The target is a DUF3887 domain-containing protein from Aquimarina, and the binder is a minibinder of 80 residues. Every structure and every outcome below is computed, not measured, so what follows about binding is prediction throughout.

Target sequence: MRKLTYVLLLFGFHFGFAQTDADYDKSITTAIEAFKTGDEKKVFDLFSTDLQTTLSAEKIKELLTGTVKEFGAPSGEFDFMMEEEGVKRYLIQTDVDSFMLEIKLSGDLKITSFSVH

Starting design: MSREELRELLEELFEEYNRVYVRQRRRARAGRADIEELEEFIEFFEEVAERFADEDPYAEQAGRVFARRLRKLLEEVRAQ

This is the structural model for those sequences.
Amino acid sequence: MRKLTYVLLLFGFHFGFAQTDADYDKSITTAIEAFKTGDEKKVFDLFSTDLQTTLSAEKIKELLTGTVKEFGAPSGEFDFMMEEEGVKRYLIQTDVDSFMLEIKLSGDLKITSFSVH
Amino acid sequence: MSREELRELLEELFEEYNRVYVRQRRRARAGRADIEELEEFIEFFEEVAERFADEDPYAEQAGRVFARRLRKLLEEVRAQ
């Protein structure tokens, strides 16, 4: 029991949540490309229906362009910083500054929260 | 530590990191990066990570991330 539980915890938290971490990495990489190209459709199409209702494609385009204007275009480097109430906060690096991106994924990999700080 | 105290600490650490990063990135573009300042703040953030290793995983993570980011910048500066 104890050995099996230990193996399951290691496998579950390192490899199972690594698969979940890979899903977040993919979503963050997609967001970074959207910031770099101004292509709001790339992230908007990944939004849950509820989020699309509250955060329109037009608002996302304004967010993407405003963030790049203020902080610079992302370089591609990002790091997980913390999680609060299921929302993950990532430090996004640019070549001149940095900013925080908050994102949450549903079980079916739709974006349910998306904001810049 | 309370959640609010943690949030305040992380904000302060980020502000210090970002101030150093922005300053040294600008200086590096001019060929005038301050190696001693970079090394000083790398050590500071490594000490933060060590200080919180048994106390708060998010504060530990912030120290590790900020130290790593500055170390990468230091490596870029030395390669020029």
């Amino acid at each position: 029991m104890r050995k099996l539980t230990y193996v399951l915890l290691l496998f579950g938290f390192h490899f199972g949540f690594a698969q979940t971490d890979a899903d977040y990495d993919k979503s963050i990489t997609t967001a970074i490309e959207a910031f770099k190209t101004g292509d709001e459709k790339k992230v908007f199409d990944l939004f849950s229906t509820d989020l699309q209702t509250t955060l329109s494609a037009e608002k996302i385009k304004e967010l993407l362009t405003g963030t790049v204007k203020e902080f610079g275009a992302p370089s591609g480097e990002f790091d997980f910083m913390m999680e609060e109430e299921g929302v993950k906060r990532y430090l996004i690096q640019t070549d001149v500054d940095s900013f925080m991106l908050e994102i949450k994924l549903s079980g079916d990999l739709k974006i349910t929260s998306f904001s810049v700080h | 530590m309370s959640r609010e105290e943690l949030r305040e600490l992380l904000e302060e650490l980020f502000e210090e990191y970002n101030r150093v990063y922005v300053r040294q990135r600008r200086r590096a573009r001019a060929g005038r990066a301050d190696i001693e300042e970079l090394e000083e703040f790398i050590e500071f953030f490594e000490e933060v990570a060590e200080r919180f290793a048994d106390e708060d995983p998010y504060a530990e993570q912030a120290g590790r991330v900020f130290a790593r980011r500055l170390r990468k910048l230091l490596e870029e500066v030395r390669a020029q």

The starting design lays two of its helices, the first and the third, against the target. On helix 1, the binder's L10 and F14 rest on the target's M82, L91 and M100, while Y17, N18 and Y21 hydrogen-bond around Q93 to S98, a stretch that includes a loop. On helix 3, Y58, V65 and F66 cover F80, M81 and nearby residues, and R68, R69 and K72 form salt bridges with the target's E77 and D79. R7, on helix 1, pairs with E84.

Each round tries one or two mutations on the best design so far. Only a design predicted to be better replaces it.

## L10I + Q61N

What do two small swaps do, one on each contacting helix? In the binder, L10 packs on the target's M82, and Q61 hydrogen-bonds to the backbone of F80. The pair is a predicted gain, and both mutations are carried forward. I10 and N61 keep the same contacts as their predecessors, while L6 now also reaches M82. The contacts offer little to explain the gain, and the two mutations can't be separated.

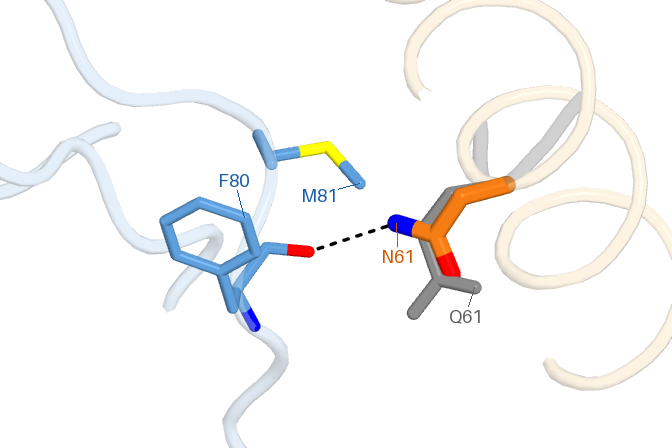
Q61N beside the target's F80 and M81, with the old side chain in gray, the new one in orange and the target's residues in blue. Here and below, any dashes link polar atoms that lie close in one sampled model; some don't hold up in repeat predictions, and the text doesn't count them.

## V22L + Y58I

Can plain aliphatic side chains serve at both positions? V22 packs on the target's D97, and Y58 lies against F17, F80 and M82. The double mutant is expected to be a much weaker binder, so the best design so far stays. L22 still touches D97, but I58 keeps only M82. Losing the broad aromatic ring at 58 probably matters, though V22L may share the blame.

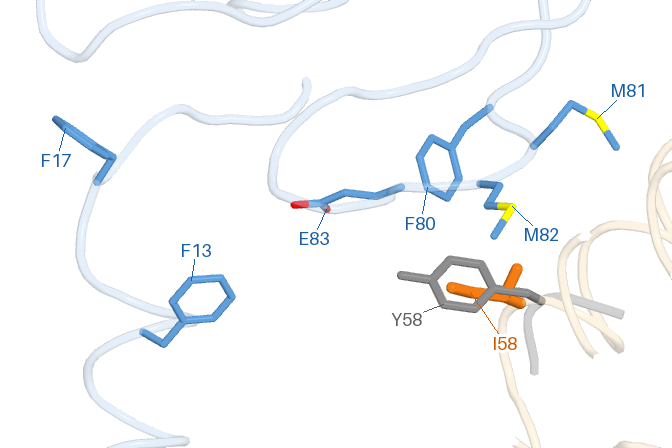
Y58I, with the target's F13, F17, F80, M81, M82 and E83.

## K72R

Does it matter which positive charge sits at 72? K72 forms a salt bridge with the target's E77, and arginine could do the same. K72R is expected to reduce affinity, and lysine stays. R72 does keep the salt bridge, so the contacts don't explain the loss.

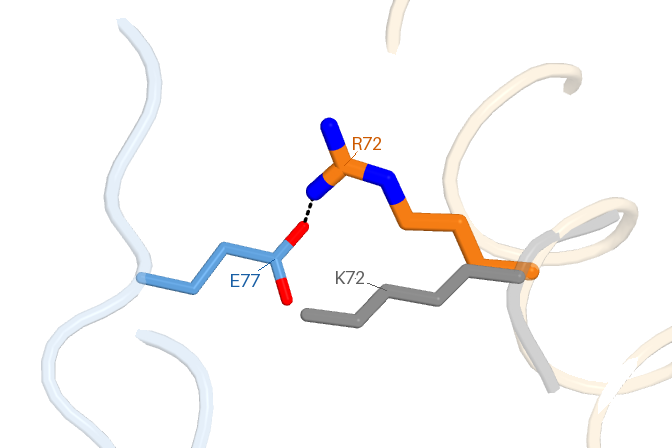
K72R facing the target's E77.

## R29K + E60K

What about two residues at the margins? R29 only grazes the target's D95 and V96, and E60 has no lasting contact. Together the mutations are expected to hurt, and neither is kept. K29 loses even the light touch, and K60 gains nothing. That is a thin basis for an explanation, and the pair leaves open which change costs more.

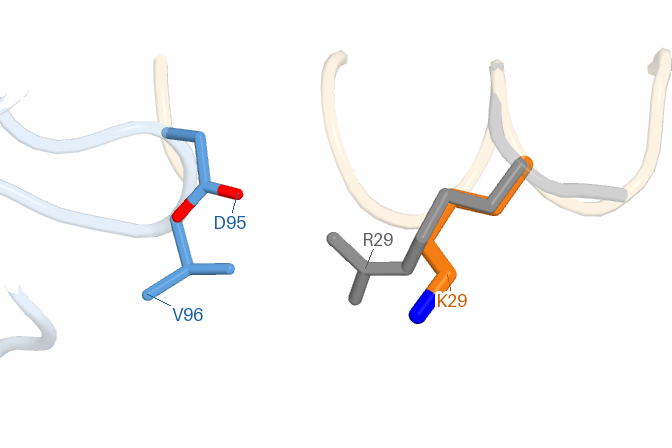
R29K near the target's D95 and V96.

## R3Q + Y21W

What if a charge is removed at one end of helix 1 and a larger aromatic ring goes in further along? R3 packs on the target's E84. Y21 hydrogen-bonds to Q93 and to the backbone of T94, and also packs on Q93, V96 and D97. The new pair is expected to be a stronger binder and becomes the best design so far. Q3 stays on E84 and adds a hydrogen bond to the backbone of E83. W21 gives up the hydrogen bonds and packs on Q93, D95 and V96. Tryptophan's larger surface may suit this loop, but the gain belongs to the pair.

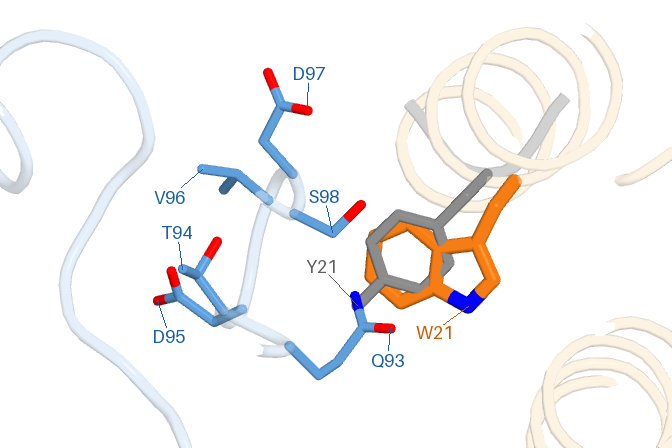
Y21W against the target's Q93, T94, D95, V96, D97 and S98.

## F66R

Can a charged side chain replace a phenylalanine on helix 3? F66 packs on the target's M81 and L91, both hydrophobic. F66R is a large predicted loss, and phenylalanine stays. The model can't place R66 with any certainty, so its contacts can't be read. The likely reason is that a positive charge is a poor match for a greasy patch.

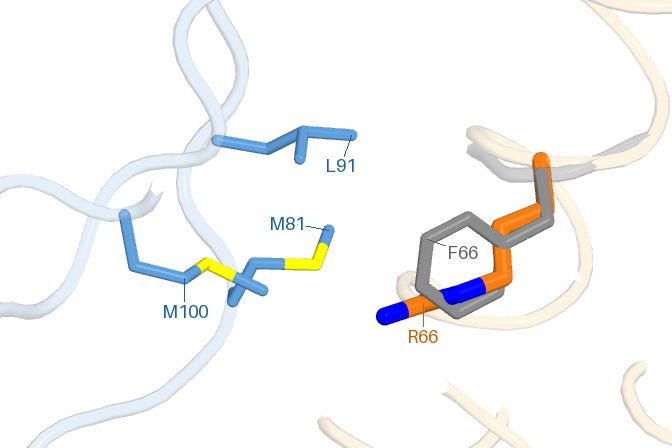
F66R near the target's M81, L91 and M100.

## R25K

Is arginine special at 25, or will any positive charge do? R25 hydrogen-bonds to the backbone of the target's D95. With R25K, predicted affinity hardly moves, and the best design so far keeps its arginine. K25 makes only slight contact with D95, but the neighboring R29 picks up a hydrogen bond to that same backbone, which may make up for it.

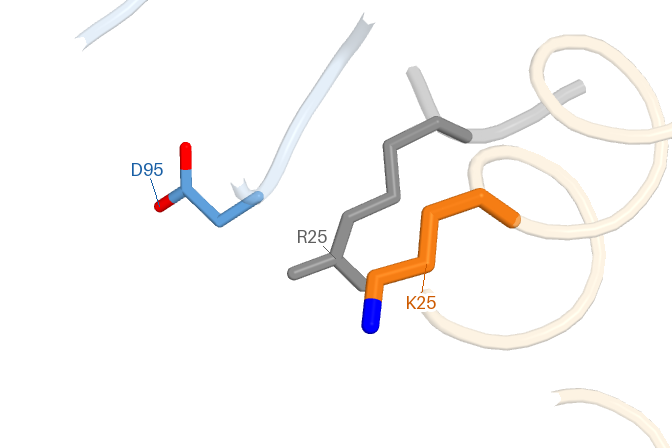
R25K beside the target's D95.

## I10L + Y17Q

What happens if leucine returns at 10 while Y17 loses its ring? I10 packs on the target's M82, and Y17 hydrogen-bonds to Q93. This design is expected to be a weaker binder, and neither mutation is kept. L10 still covers M82, but Q17 has no steady contact, and W21 lets go of Q93. The shorter, ringless side chain at 17 is a plausible cause, though leucine at 10 isn't cleared.

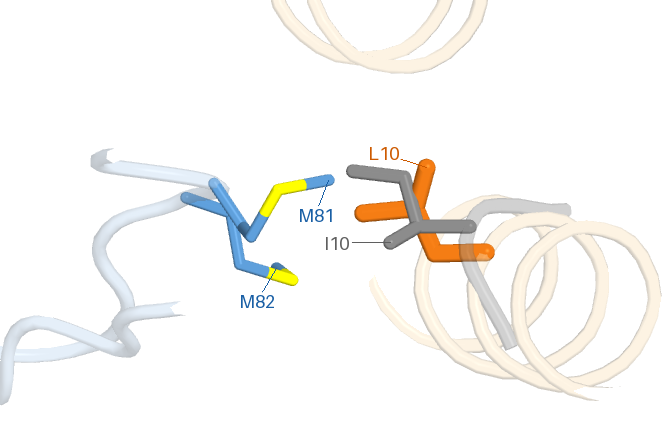
I10L with the target's M81 and M82.

## V65L + R68Q

How much room and charge does the middle of helix 3 need? V65 packs on the target's D79 and M81, and R68 forms a salt bridge with D79. The double mutant is expected to reduce affinity sharply, so both original residues stay. L65 keeps D79 but loses M81, and Q68, which has no charge to offer D79, finds no steady partner. Either change could be behind the loss.

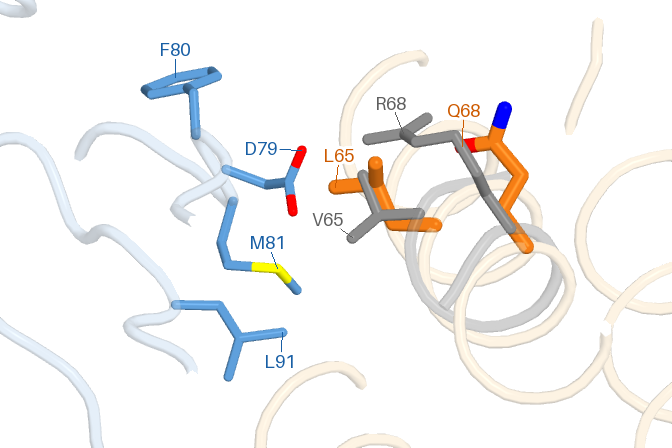
V65L and R68Q around the target's D79, F80, M81 and L91.

## Y17H + V22L

Would a smaller, more polar ring work at 17, with leucine tried again at 22? Y17 hydrogen-bonds to the target's Q93, and V22 packs on D97. A large predicted loss follows, and the best design so far is unchanged. H17 only brushes S98, and L22 only V96. The damage spreads: N18 loses D97, and W21 loses Q93 and D95. Helix 1 seems to lose its hold on the loop, but the pair doesn't say which mutation starts it.

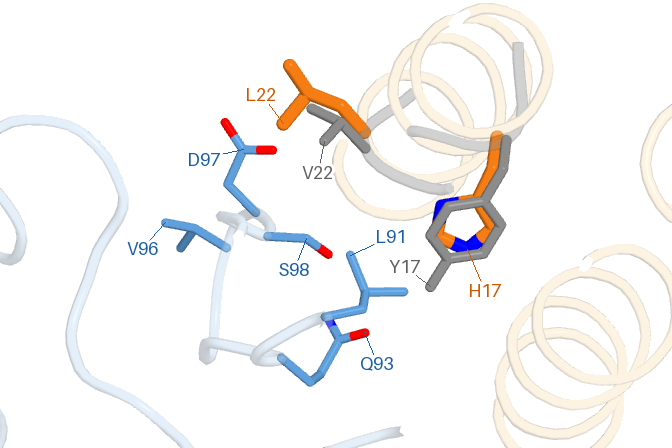
V22L and Y17H near the target's L91, Q93, V96, D97 and S98.

## V22R + N61M

Can a positive charge at 22 exploit the target's acidic D97, while a hydrophobic side chain sits at 61? V22 packs on D97, and N61 hydrogen-bonds to the backbone of F80. Together they are expected to hurt badly, and neither is kept. R22 does form a salt bridge with D97, and M61 packs on F80 but can't replace the hydrogen bond. That lost bond may contribute; in any case, the new salt bridge doesn't rescue the design.

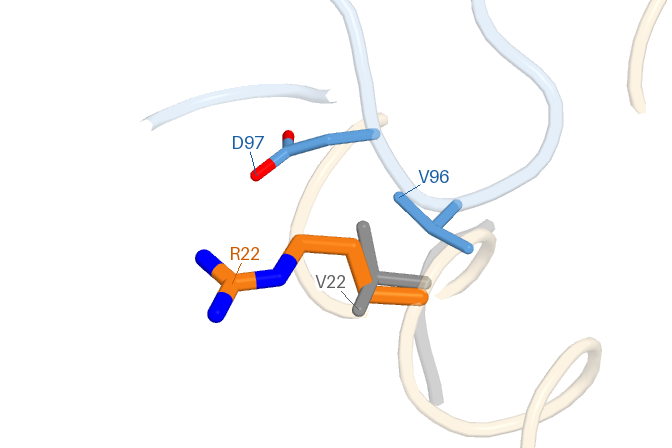
V22R with the target's V96 and D97.

## F14Y + W21F

What if one ring gains a hydroxyl and another shrinks? F14 packs on the target's L91 and M100, and W21 on Q93, D95 and V96. The pair is expected to be a weaker binder, so F14 and W21 remain. Y14 keeps its packing and even adds hydrogen bonds to S98. F21 holds only Q93, so the smaller ring is the likelier weak point, although the two changes aren't tested apart.

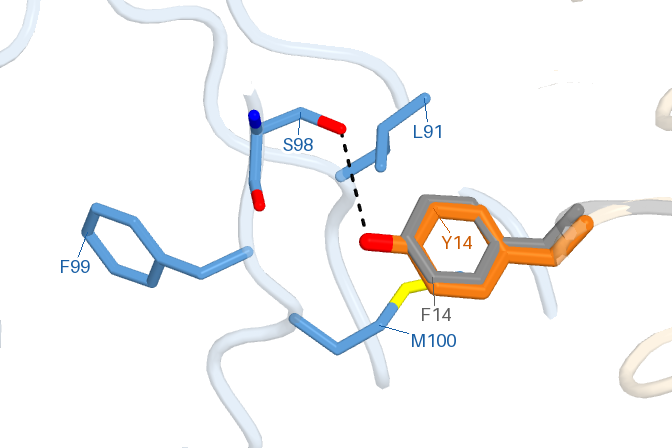
F14Y with the target's L91, S98, F99 and M100.

## R7Y + Y17H

Could R7 give up its charge for a ring, with histidine at 17 once more? R7 pairs with the target's E84 and packs on M82, but it also sits near R89, another positive charge. Y17 hydrogen-bonds to Q93. The result is a predicted loss, and both residues stay. Y7 packs on M82 and R89 without the salt bridge to E84, and H17 has no steady contact. Both lost interactions could count.

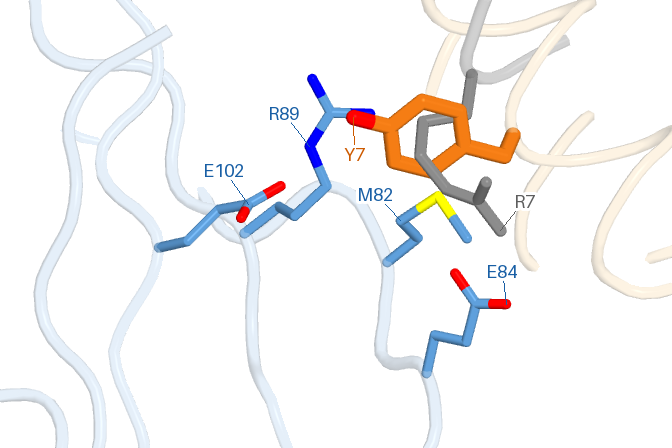
R7Y near the target's M82, E84, R89 and E102.

## N61P + R69Q

How does helix 3 take a proline at 61 and a neutral side chain at 69? N61 hydrogen-bonds to the backbone of the target's F80. R69 has salt bridges with E77 and D79, hydrogen bonds to Q93 and the backbone of L91, and packing besides. This pair is expected to be far weaker, and is dropped. P61 barely meets F80 and M81, and Q69 keeps a single hydrogen bond to D79. Proline tends to disrupt helices and glutamine has no charge, so both changes are suspect.

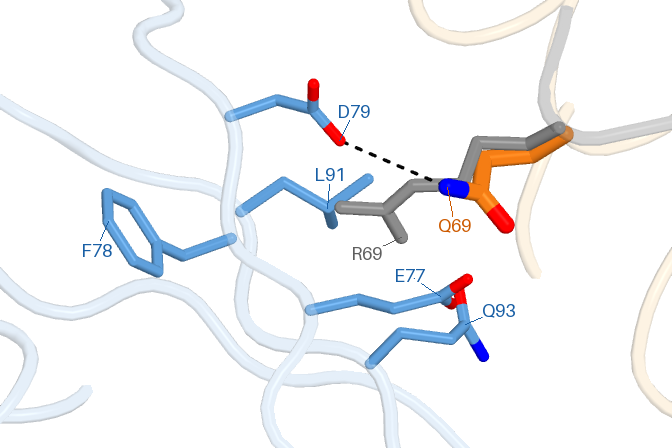
R69Q among the target's E77, F78, D79, L91 and Q93.

## W21Y + N61Q

What if 21 and 61 both go back to their starting residues? W21 packs on the target's Q93, D95 and V96, and N61 hydrogen-bonds to the backbone of F80. The reversal is expected to reduce affinity, so tryptophan and asparagine stay. Y21 recovers its hydrogen bonds to Q93 and the backbone of T94, and Q61 still bonds to the backbone of F80. The count of hydrogen bonds evidently isn't the whole story; tryptophan's larger surface may be worth more.

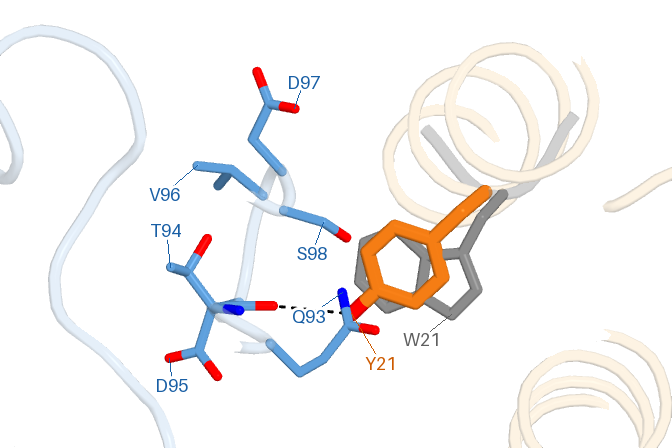
W21Y with the target's Q93, T94, D95, V96, D97 and S98.

## R25P

Lysine has been tried at 25, so what about proline? R25 hydrogen-bonds to the backbone of the target's D95. R25P is a large predicted loss, and arginine stays. P25 barely meets V96, and binder residues Y17 and N18 lose their hydrogen bonds to Q93, D97 and S98. Since proline tends to disrupt helices, the harm probably extends beyond one side chain.

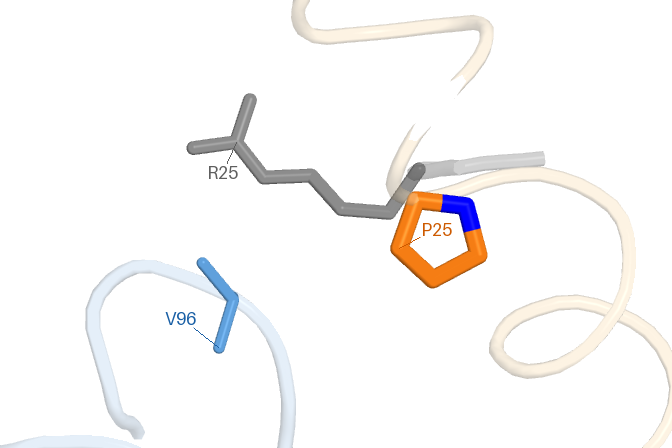
R25P near the target's V96.

## Y17K + N18S

Can two neighbors on helix 1 change together? Y17 hydrogen-bonds to the target's Q93, and N18 to D97 and S98. The double mutant is expected to be a much weaker binder, and the best design so far stands. Neither new side chain is placed reliably, so the model shows no dependable replacement for the lost contacts. Which loss weighs more is unknown.

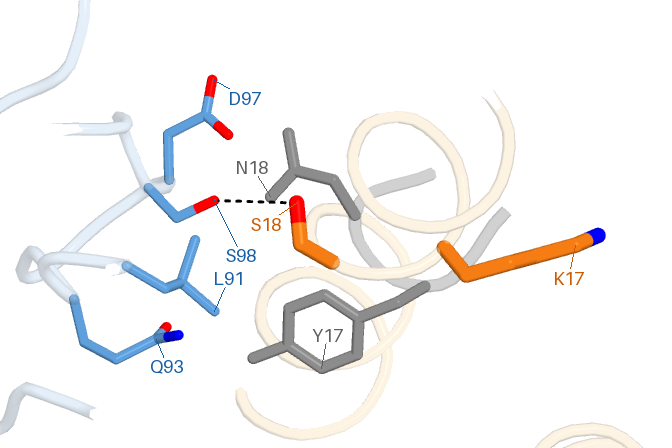
N18S and Y17K near the target's L91, Q93, D97 and S98.

## N18R

What does a long, positively charged side chain do at 18? N18 hydrogen-bonds to the target's D97 and S98. N18R is expected to enhance affinity, and it becomes part of the best design so far. R18 forms a salt bridge with D97, hydrogen-bonds to the backbone of S98 and packs on F71. Its length and its charge opposite an acidic residue are the likely reasons, and here no second mutation blurs the picture.

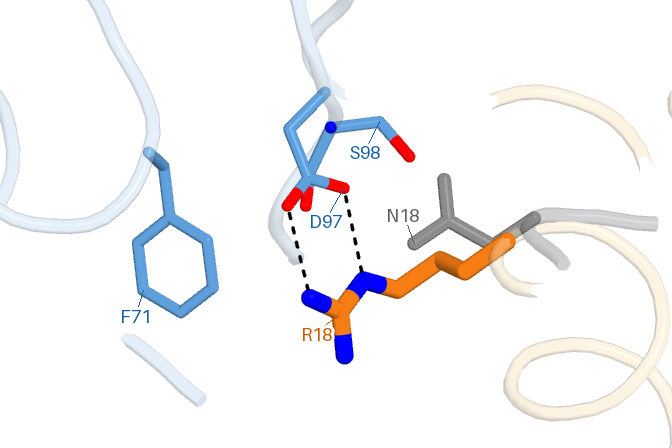
N18R with the target's F71, D97 and S98.

## Q3E + R68E

What if negative charges go in at 3 and 68? Q3 hydrogen-bonds to the backbone of the target's E83 and packs on E84, while R68 has its salt bridge with D79. The outcome is a predicted tie, so the best design so far keeps Q3 and R68. E3 now sits near the like charges of E84 and E85, E68 has no steady contact, and R69 loses some of its own. Those contacts would suggest a loss, and they don't explain the tie.

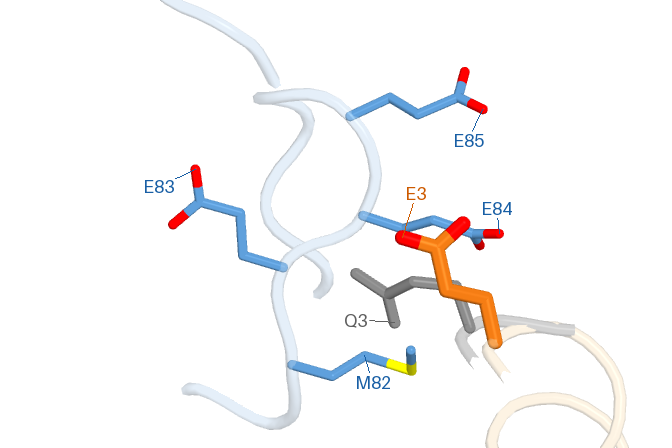
Q3E with the target's M82, E83, E84 and E85.

## What this target wants from a binder

The overall best is the design from the N18R round. It differs from the start by R3Q, L10I, N18R, Y21W and Q61N, and is expected to be a far stronger binder.

Final design: MSQEELRELIEELFEEYRRVWVRQRRRARAGRADIEELEEFIEFFEEVAERFADEDPYAENAGRVFARRLRKLLEEVRAQ

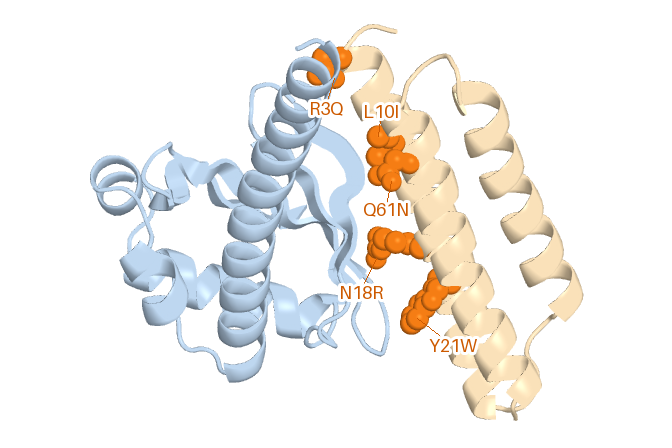
The whole final complex, with the target in pale blue, the binder in pale orange and the side chains that differ from the start as orange spheres.

The predictions favor a hydrophobic core flanked by positive charge. F66 should stay hydrophobic on the target's M81 and L91, the one place where a charge was tested alone and cost a lot. F14 and Y58 do similar work on L91, M100, F80 and M82, though their replacements came only in pairs.

Around the loop, tryptophan at 21 is favored over tyrosine and phenylalanine, and tyrosine at 17 over histidine, glutamine and lysine, always with a partner mutation in play. At 22, valine outlasts leucine and arginine under the same caveat.

Positive side chains suit the target's acidic residues: R18 for D97, R7 for E84, and R69 for E77 and D79. R18 has the clearest support. Yet charge isn't enough by itself, since K72R keeps its salt bridge and still loses, and R68 can apparently be replaced in one setting without a net cost. At 25, lysine does about as well as arginine.

What to avoid is proline within the contacting helices, most clearly at 25, and charge set against the hydrophobic patch.